Researcher: The target is a polymerase beta nucleotidyltransferase domain-containing protein from Pseudomonadota, and the binder is an antibody Fv. I mark its heavy chain H: and its light chain L:, numbering each chain sequentially from its first residue.
Target sequence: MNIEDMKNAVAKWAVTEPIIRKAYVFGSRVRGTHKPNSDLDVAVEIYTLLGDENPLTTWICEAQRLKASIAGIVPMIIDLYWYGGAIETPCVHAGLQDGNIMVFDAEAALPT
Starting binder: VH: QVQLKQSDAELVKPGASVKISCKASGYTFTDGPMHWVKQKPEQGLDWIGYIDPGNGNTKYNEKFKDKVTLTADKSSSTASMHLNSLTSEDSAVYFCKRYHSHKLYWGQGTTLTVSS VL: DILMTQSHKFMSTSVGDRVSITCKASQDIDYYIAWYQQKPGRSPKVLIYSARLLETGVPDRFTGSGSGTDFTLTISNVQSEDLTDYFCQQHYNNPETFGVGTKLELK

The two are predicted to dock like this:
Amino acid sequence: MNIEDMKNAVAKWAVTEPIIRKAYVFGSRVRGTHKPNSDLDVAVEIYTLLGDENPLTTWICEAQRLKASIAGIVPMIIDLYWYGGAIETPCVHAGLQDGNIMVFDAEAALPT
Amino acid sequence: QVQLKQSDAELVKPGASVKISCKASGYTFTDGPMHWVKQKPEQGLDWIGYIDPGNGNTKYNEKFKDKVTLTADKSSSTASMHLNSLTSEDSAVYFCKRYHSHKLYWGQGTTLTVSS
Amino acid sequence: DILMTQSHKFMSTSVGDRVSITCKASQDIDYYIAWYQQKPGRSPKVLIYSARLLETGVPDRFTGSGSGTDFTLTISNVQSEDLTDYFCQQHYNNPETFGVGTKLELK
């Protein structure tokens, strides 16, 4: 798959998951340093499910379901990460700063 | 199916104390906090606090901490709210509520009327 | 405490219309807002949480939007059963706090 096909596949997945606030592709495939069999790195910001204290609590409960969900739709091996900002998720933050493409934003304006 | 059944309406005199109960069924009572909310007519809702029946921990809205004591009885699956030194300002509908499996369940409400 | 302000206590509408109910927080609460419907003599019912997430069984004519301090509950194609009270509530910090409500009534 080329990068454009990967972006579209991840965006298609994110549309099916109401909990996803934003989704990004990043890592070696975005930087162009990947091998042909490299995983696709995906980071998500999520909303907090009803009754959970914060997004971390929701992620702990939902991570395995979300990983199975994206694997069923995106035809690649995905490394799926929660992104909670620079303080909560400093390693994911650094990876995003090195190069990312936002592929989904639940709060984006209506399509043009 | 989760149910929260509250005790019947109360009519009490100023200066008295009252206990409002909330009996839980359809889930493991100790699996999370029971919250309490006050609703006065045309004044909206005030969060009172919660009790976690699993460990007895409580959190109170500062506004209510000297008015309210929350307790939980594991053997009867019942959370209780004790209000002391009642005044007309305590006349309200009181709800218990809880989160379970990412849904929010409410008791039916208990009307408290403080009247001389 | 975080103050939740609903600027309209009453709003008039007609069946089939689109209506928007607003709520303003006294500080940035990100997306941590819930919207409730309450019919007379009944317990509140959560419609929307985390600004835009729809509770199970709530019709999709209810939508939530906003972030930060300004939030909107929109009802598309208003039905007669929708003519009741609506509260916002922040779930950002304790104590949870509520707007005083907006009563939606027939024009």
Every structure and binding effect we discuss is computed; nothing here has been measured. The first trial puts phenylalanine in place of H:Tyr99, in CDR-H3. Does that mutation enhance predicted binding?

Modeller: H:Tyr99 packs against Leu50 and Gly51 of the target. Predicted binding is essentially unaltered, so the working design stays as it is. Phenylalanine keeps the same two contacts. It differs from tyrosine only by the missing hydroxyl, so the aromatic ring probably does most of the work here.

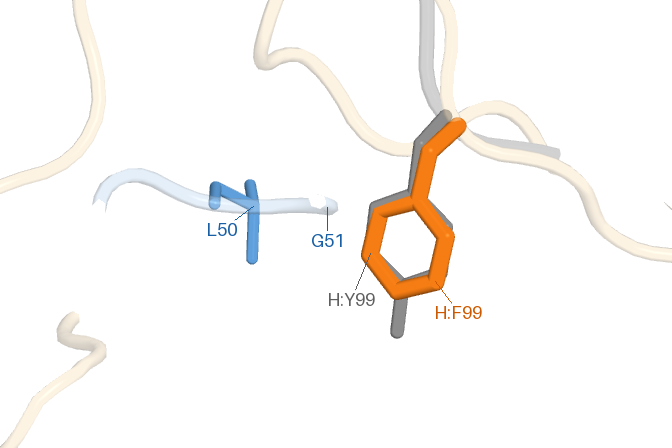
Phenylalanine (orange) in place of H:Tyr99 (gray), with target residues Leu50 and Gly51 in blue. Dashes in these pictures mark polar contacts in a single prediction; a bond that most other predictions lack is treated as absent in the text.

Researcher: Now the light chain, with isoleucine in place of L:Arg52 in CDR-L2. Helps, hurts or neutral?

Modeller: L:Arg52 lies against the target's Tyr47 and Ala106. The model's rating is neutral, and the mutation is not carried forward. Isoleucine still packs on Tyr47 but trades Ala106 for Leu110. Arginine's charge makes no salt bridge in the model, which may be why a greasy side chain can stand in for it.

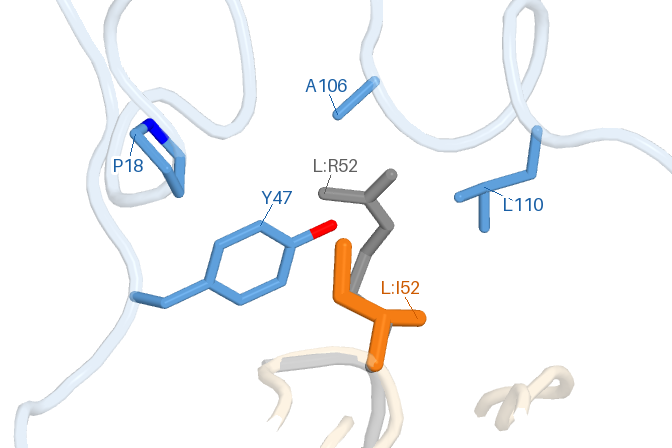
Isoleucine in place of L:Arg52, with target residues Pro18, Tyr47, Ala106 and Leu110.

Researcher: Back to CDR-H3, with tyrosine in place of H:His102. Would swapping it into the working design be a predicted improvement?

Modeller: H:His102 does two jobs: it packs on the target's Leu49 and hydrogen-bonds to the target's Asp52. The swap is a large predicted setback, so histidine stays. Tyrosine still touches Leu49, but the bond to Asp52 is gone and the whole binding pose shifts. The likely reason is that packing alone can't replace that polar link to an acidic residue.

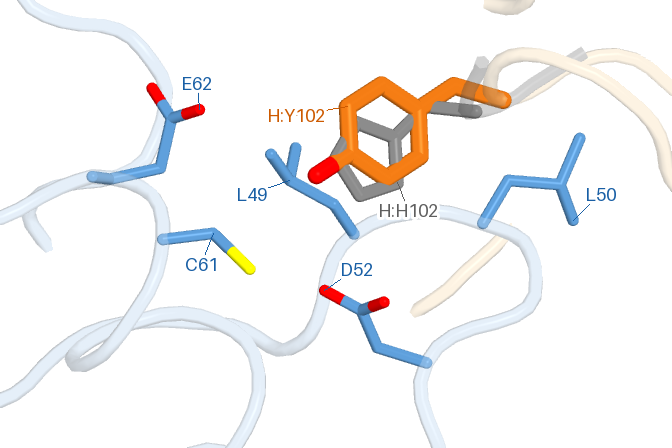
Tyrosine in place of H:His102, with target residues Leu49, Leu50, Asp52, Cys61 and Glu62.

Researcher: What's the verdict on asparagine in place of L:Leu53, in CDR-L2?

Modeller: L:Leu53 packs on the target's Pro18 and Tyr47. The verdict is unfavourable, with much weaker predicted binding, and leucine is kept. The model can't settle on a reliable pose for the variant, so there are no new contacts to read. Asparagine is polar where leucine offered a nonpolar surface to proline and tyrosine, and that mismatch is a plausible cause.

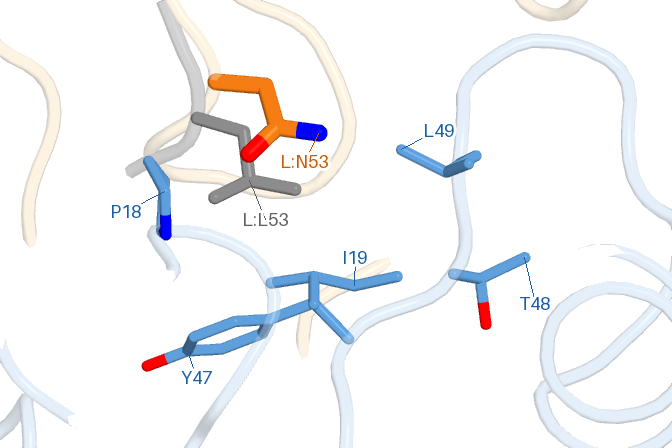
Asparagine in place of L:Leu53, laid onto the earlier design's pose, with target residues Pro18, Ile19, Tyr47, Thr48 and Leu49.

Researcher: Next, alanine in place of L:Tyr31, in CDR-L1. Does it enhance predicted binding?

Modeller: L:Tyr31 has the most contacts of any residue so far. It packs on the target's Arg21 and Tyr47, and hydrogen-bonds to the backbone of Ile46 and Thr48 as well as to the Thr48 side chain. Alanine reduces predicted binding severely, so the working design is unchanged. No dependable pose comes out. Alanine has neither the ring nor the hydroxyl, so it can supply neither the packing nor the side-chain hydrogen bonds.

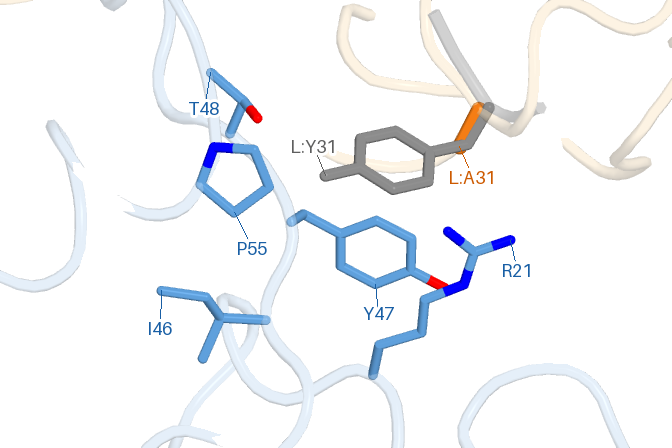
Alanine in place of L:Tyr31, with target residues Arg21, Ile46, Tyr47, Thr48 and Pro55.

Researcher: Return to H:Tyr99, this time with asparagine in its place. Helps, hurts or neutral?

Modeller: The tyrosine still sits on the target's Leu50 and Gly51. Asparagine hurts in the prediction, and it is dropped. It keeps Gly51 but loses Leu50. Contacts on the light chain go too: L:Tyr31 no longer bonds to the backbone of the target's Ile46, and L:Ser50 no longer packs on its Tyr47. A small polar side chain is probably a poor partner for leucine, where the phenylalanine ring kept the contact.

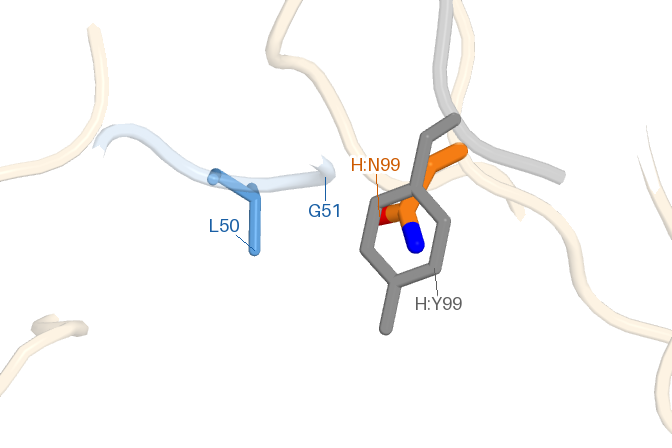
Asparagine in place of H:Tyr99, with target residues Leu50 and Gly51.

Researcher: Consider lysine in place of L:Glu55, at the end of CDR-L2. Would that swap be a predicted improvement?

Modeller: L:Glu55 is peripheral, making only a glancing contact with the target's Leu50. The swap is a big step back by prediction, so glutamate remains. The pose is no longer trustworthy, and the contacts don't explain so large a drop. One possibility is that a long, positively charged side chain is unwelcome next to leucine.

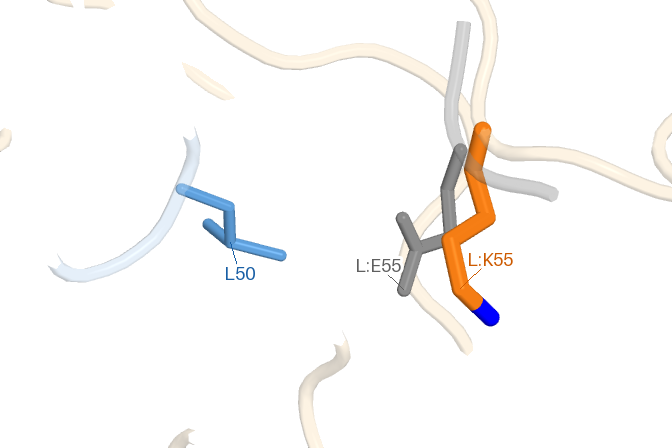
Lysine in place of L:Glu55, with target residue Leu50.

Researcher: And alanine in place of the same L:Glu55? What's the verdict?

Modeller: The old residue is the same glutamate, just grazing the target's Leu50. The verdict is favourable: predicted binding improves, and alanine joins the working design. Alanine makes no lasting contact with the target, so the gain doesn't come from a new interaction. It may come from removing a charge that had no partner beside a nonpolar residue, which would also fit lysine's failure.

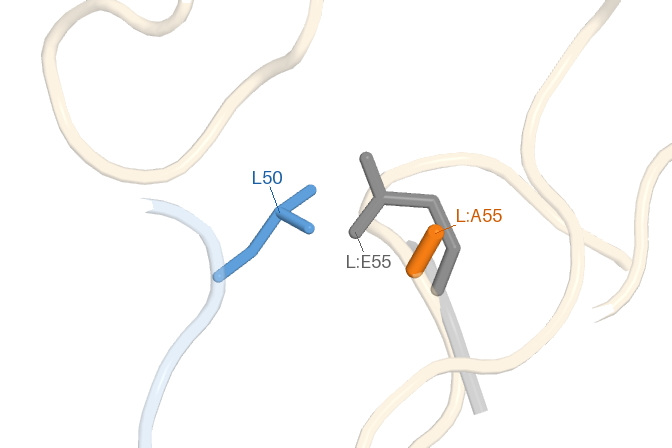
Alanine in place of L:Glu55, with target residue Leu50.

Researcher: With L:Ala55 in place, try lysine for H:Ser101 in CDR-H3. Does it enhance predicted binding?

Modeller: H:Ser101 has no steady contact with the target. Predicted binding stays about the same, and serine is retained. The lysine finds no steady contact either, so the side chain probably points away from the interface, where even a new charge matters little.

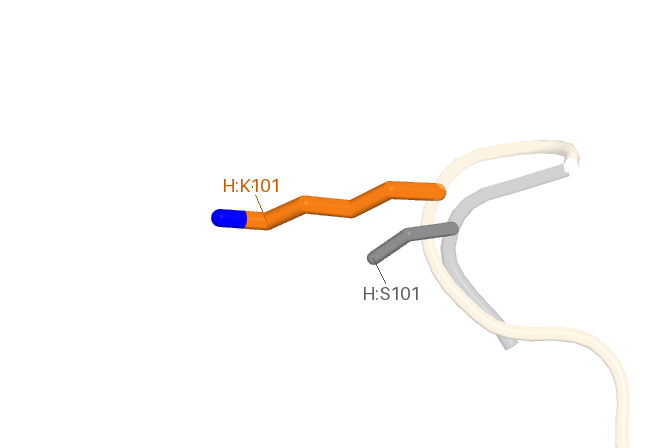
Lysine in place of H:Ser101; no target residue is close enough to be drawn.

Researcher: Next is aspartate in place of L:Ser50, in CDR-L2. Helps, hurts or neutral?

Modeller: L:Ser50 packs on the target's Tyr47 and hydrogen-bonds to the backbone of its Thr48. Aspartate hurts badly in the prediction, so serine stays. The model gives no pose worth trusting. Aspartate is larger than serine and negatively charged, and either property could upset this close contact; the trial can't separate them.

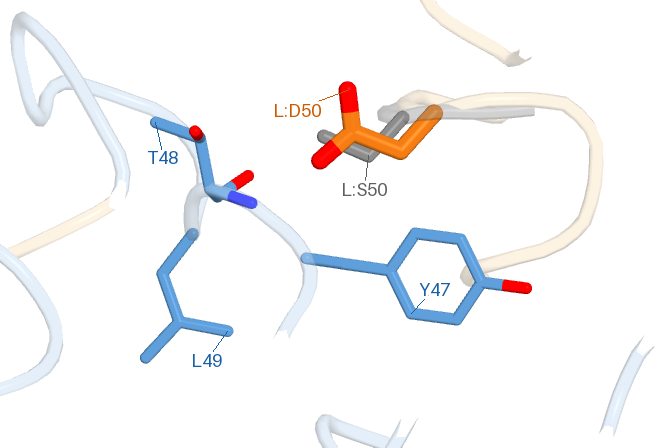
Aspartate in place of L:Ser50, with target residues Tyr47, Thr48 and Leu49.

Researcher: What about isoleucine in place of L:Tyr32, the neighbour of L:Tyr31 in CDR-L1? Would it improve the working design?

Modeller: L:Tyr32 only brushes the target's Thr48 and Pro55. The change is a predicted setback, and tyrosine is kept. Isoleucine holds no steady contact, and L:Tyr31 loses its hydrogen bond to the backbone of the target's Thr48. That suggests L:Tyr32 matters mainly by helping its neighbour sit properly.

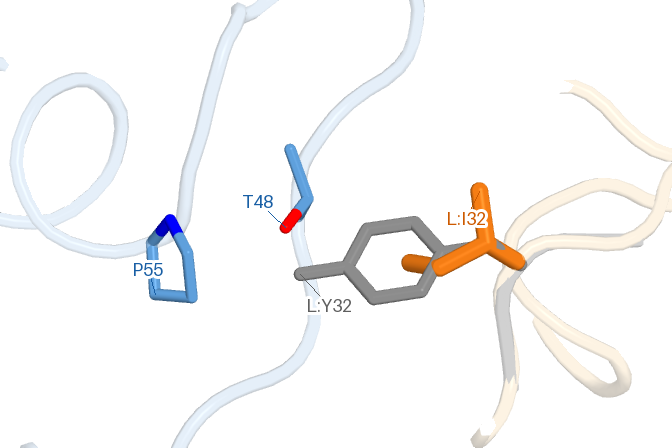
Isoleucine in place of L:Tyr32, with target residues Thr48 and Pro55.

Researcher: Now methionine in place of H:His102. What's the verdict?

Modeller: As before, the histidine packs on the target's Leu49 and hydrogen-bonds to its Asp52. The verdict is unfavourable, with far weaker predicted binding, so histidine stays again. No reliable pose emerges. Methionine is nonpolar and can't be expected to replace the hydrogen bond to aspartate, even if it suits leucine.

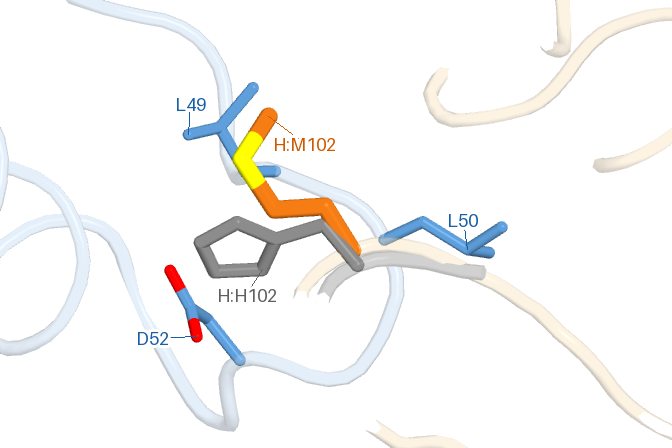
Methionine in place of H:His102, laid onto the earlier design's pose, with target residues Leu49, Leu50 and Asp52.

Researcher: Try tryptophan in place of H:Tyr99. Does a bigger ring enhance predicted binding?

Modeller: The tyrosine it replaces packs on the target's Leu50 and Gly51. Tryptophan reduces predicted binding by a wide margin and is not adopted. The predicted pose falls apart. Since phenylalanine was tolerated, aromaticity isn't the problem; tryptophan's extra bulk is the likelier one.

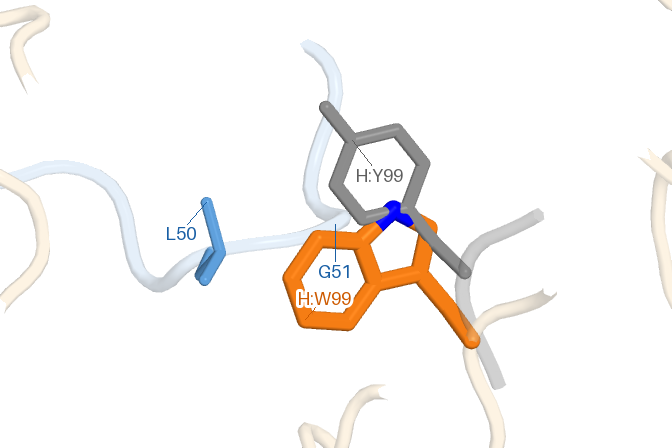
Tryptophan in place of H:Tyr99, with target residues Leu50 and Gly51.

Researcher: Serine in place of L:Tyr32, then. Helps, hurts or neutral?

Modeller: That tyrosine makes only light contact with the target's Thr48 and Pro55. Serine hurts by prediction, and the working design holds. Serine reaches nothing steadily. L:Tyr31 again loses its bond to the backbone of the target's Thr48, while H:His102 gives up Asp52 for the backbone of the target's Leu50. Like isoleucine, serine lacks the aromatic ring that seems to support this region.

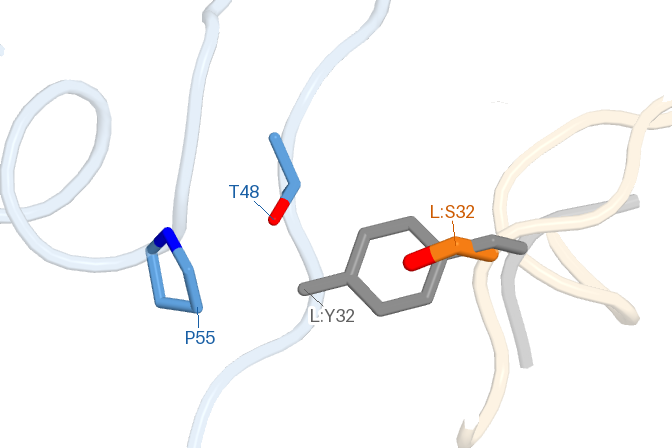
Serine in place of L:Tyr32, with target residues Thr48 and Pro55.

Researcher: Consider leucine in place of L:Ala51, in CDR-L2. Is that swap a predicted improvement?

Modeller: L:Ala51 has no steady contact with the target. The swap is a predicted improvement, and leucine enters the working design beside L:Ala55. The new side chain packs on the target's Glu107. Leucine is larger than alanine, so it can probably reach a surface that alanine left uncovered.

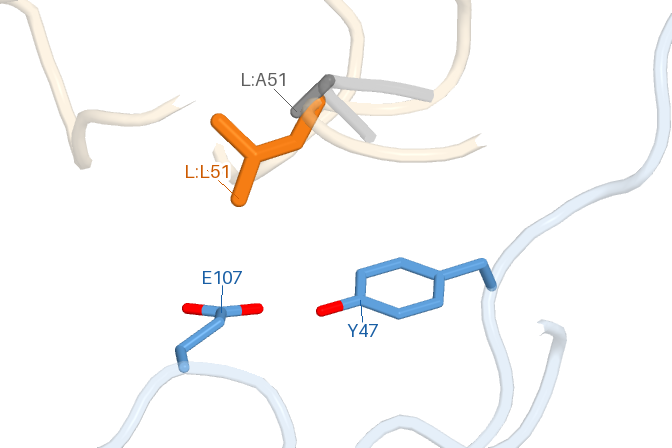
Leucine in place of L:Ala51, with target residues Tyr47 and Glu107.

Researcher: Where does that leave the working design?

Modeller: It is the overall best, predicted to be far better than the start, with two mutations: alanine in place of L:Glu55 and leucine in place of L:Ala51.
Final binder: VH: QVQLKQSDAELVKPGASVKISCKASGYTFTDGPMHWVKQKPEQGLDWIGYIDPGNGNTKYNEKFKDKVTLTADKSSSTASMHLNSLTSEDSAVYFCKRYHSHKLYWGQGTTLTVSS VL: DILMTQSHKFMSTSVGDRVSITCKASQDIDYYIAWYQQKPGRSPKVLIYSLRLLATGVPDRFTGSGSGTDFTLTISNVQSEDLTDYFCQQHYNNPETFGVGTKLELK

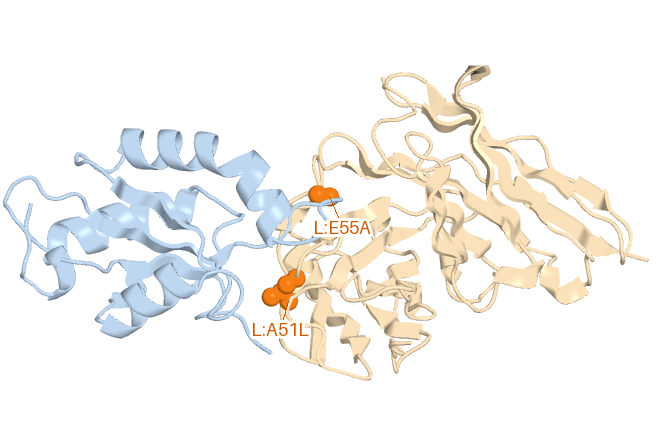
The whole final complex, with the target in pale blue, the binder in pale orange and the side chains that differ from the start as orange spheres.

Researcher: So what does this target want from a binder?

Modeller: The predictions favor an aromatic ring of moderate size at H:99, against the target's Leu50 and Gly51: tyrosine or phenylalanine, not asparagine or tryptophan. They favor histidine at H:102, which pairs packing on Leu49 with a hydrogen bond to Asp52; neither tyrosine nor methionine replaces it.

On the light chain, keep tyrosine at L:31 for its packing and hydrogen bonds, and tyrosine at L:32, apparently as support. Keep small, uncharged serine at L:50 and nonpolar leucine at L:53, though each rests on a single failed substitution. L:52 is more forgiving, accepting arginine or isoleucine against the target's Tyr47. Leucine at L:51 adds contact with Glu107.

Avoid charge at L:55, where alanine outranks glutamate and lysine does far worse. L:Asp30 also forms a modelled salt bridge with the target's Arg21, but no trial tests it. H:101 seems to have little influence, at least when serine becomes lysine.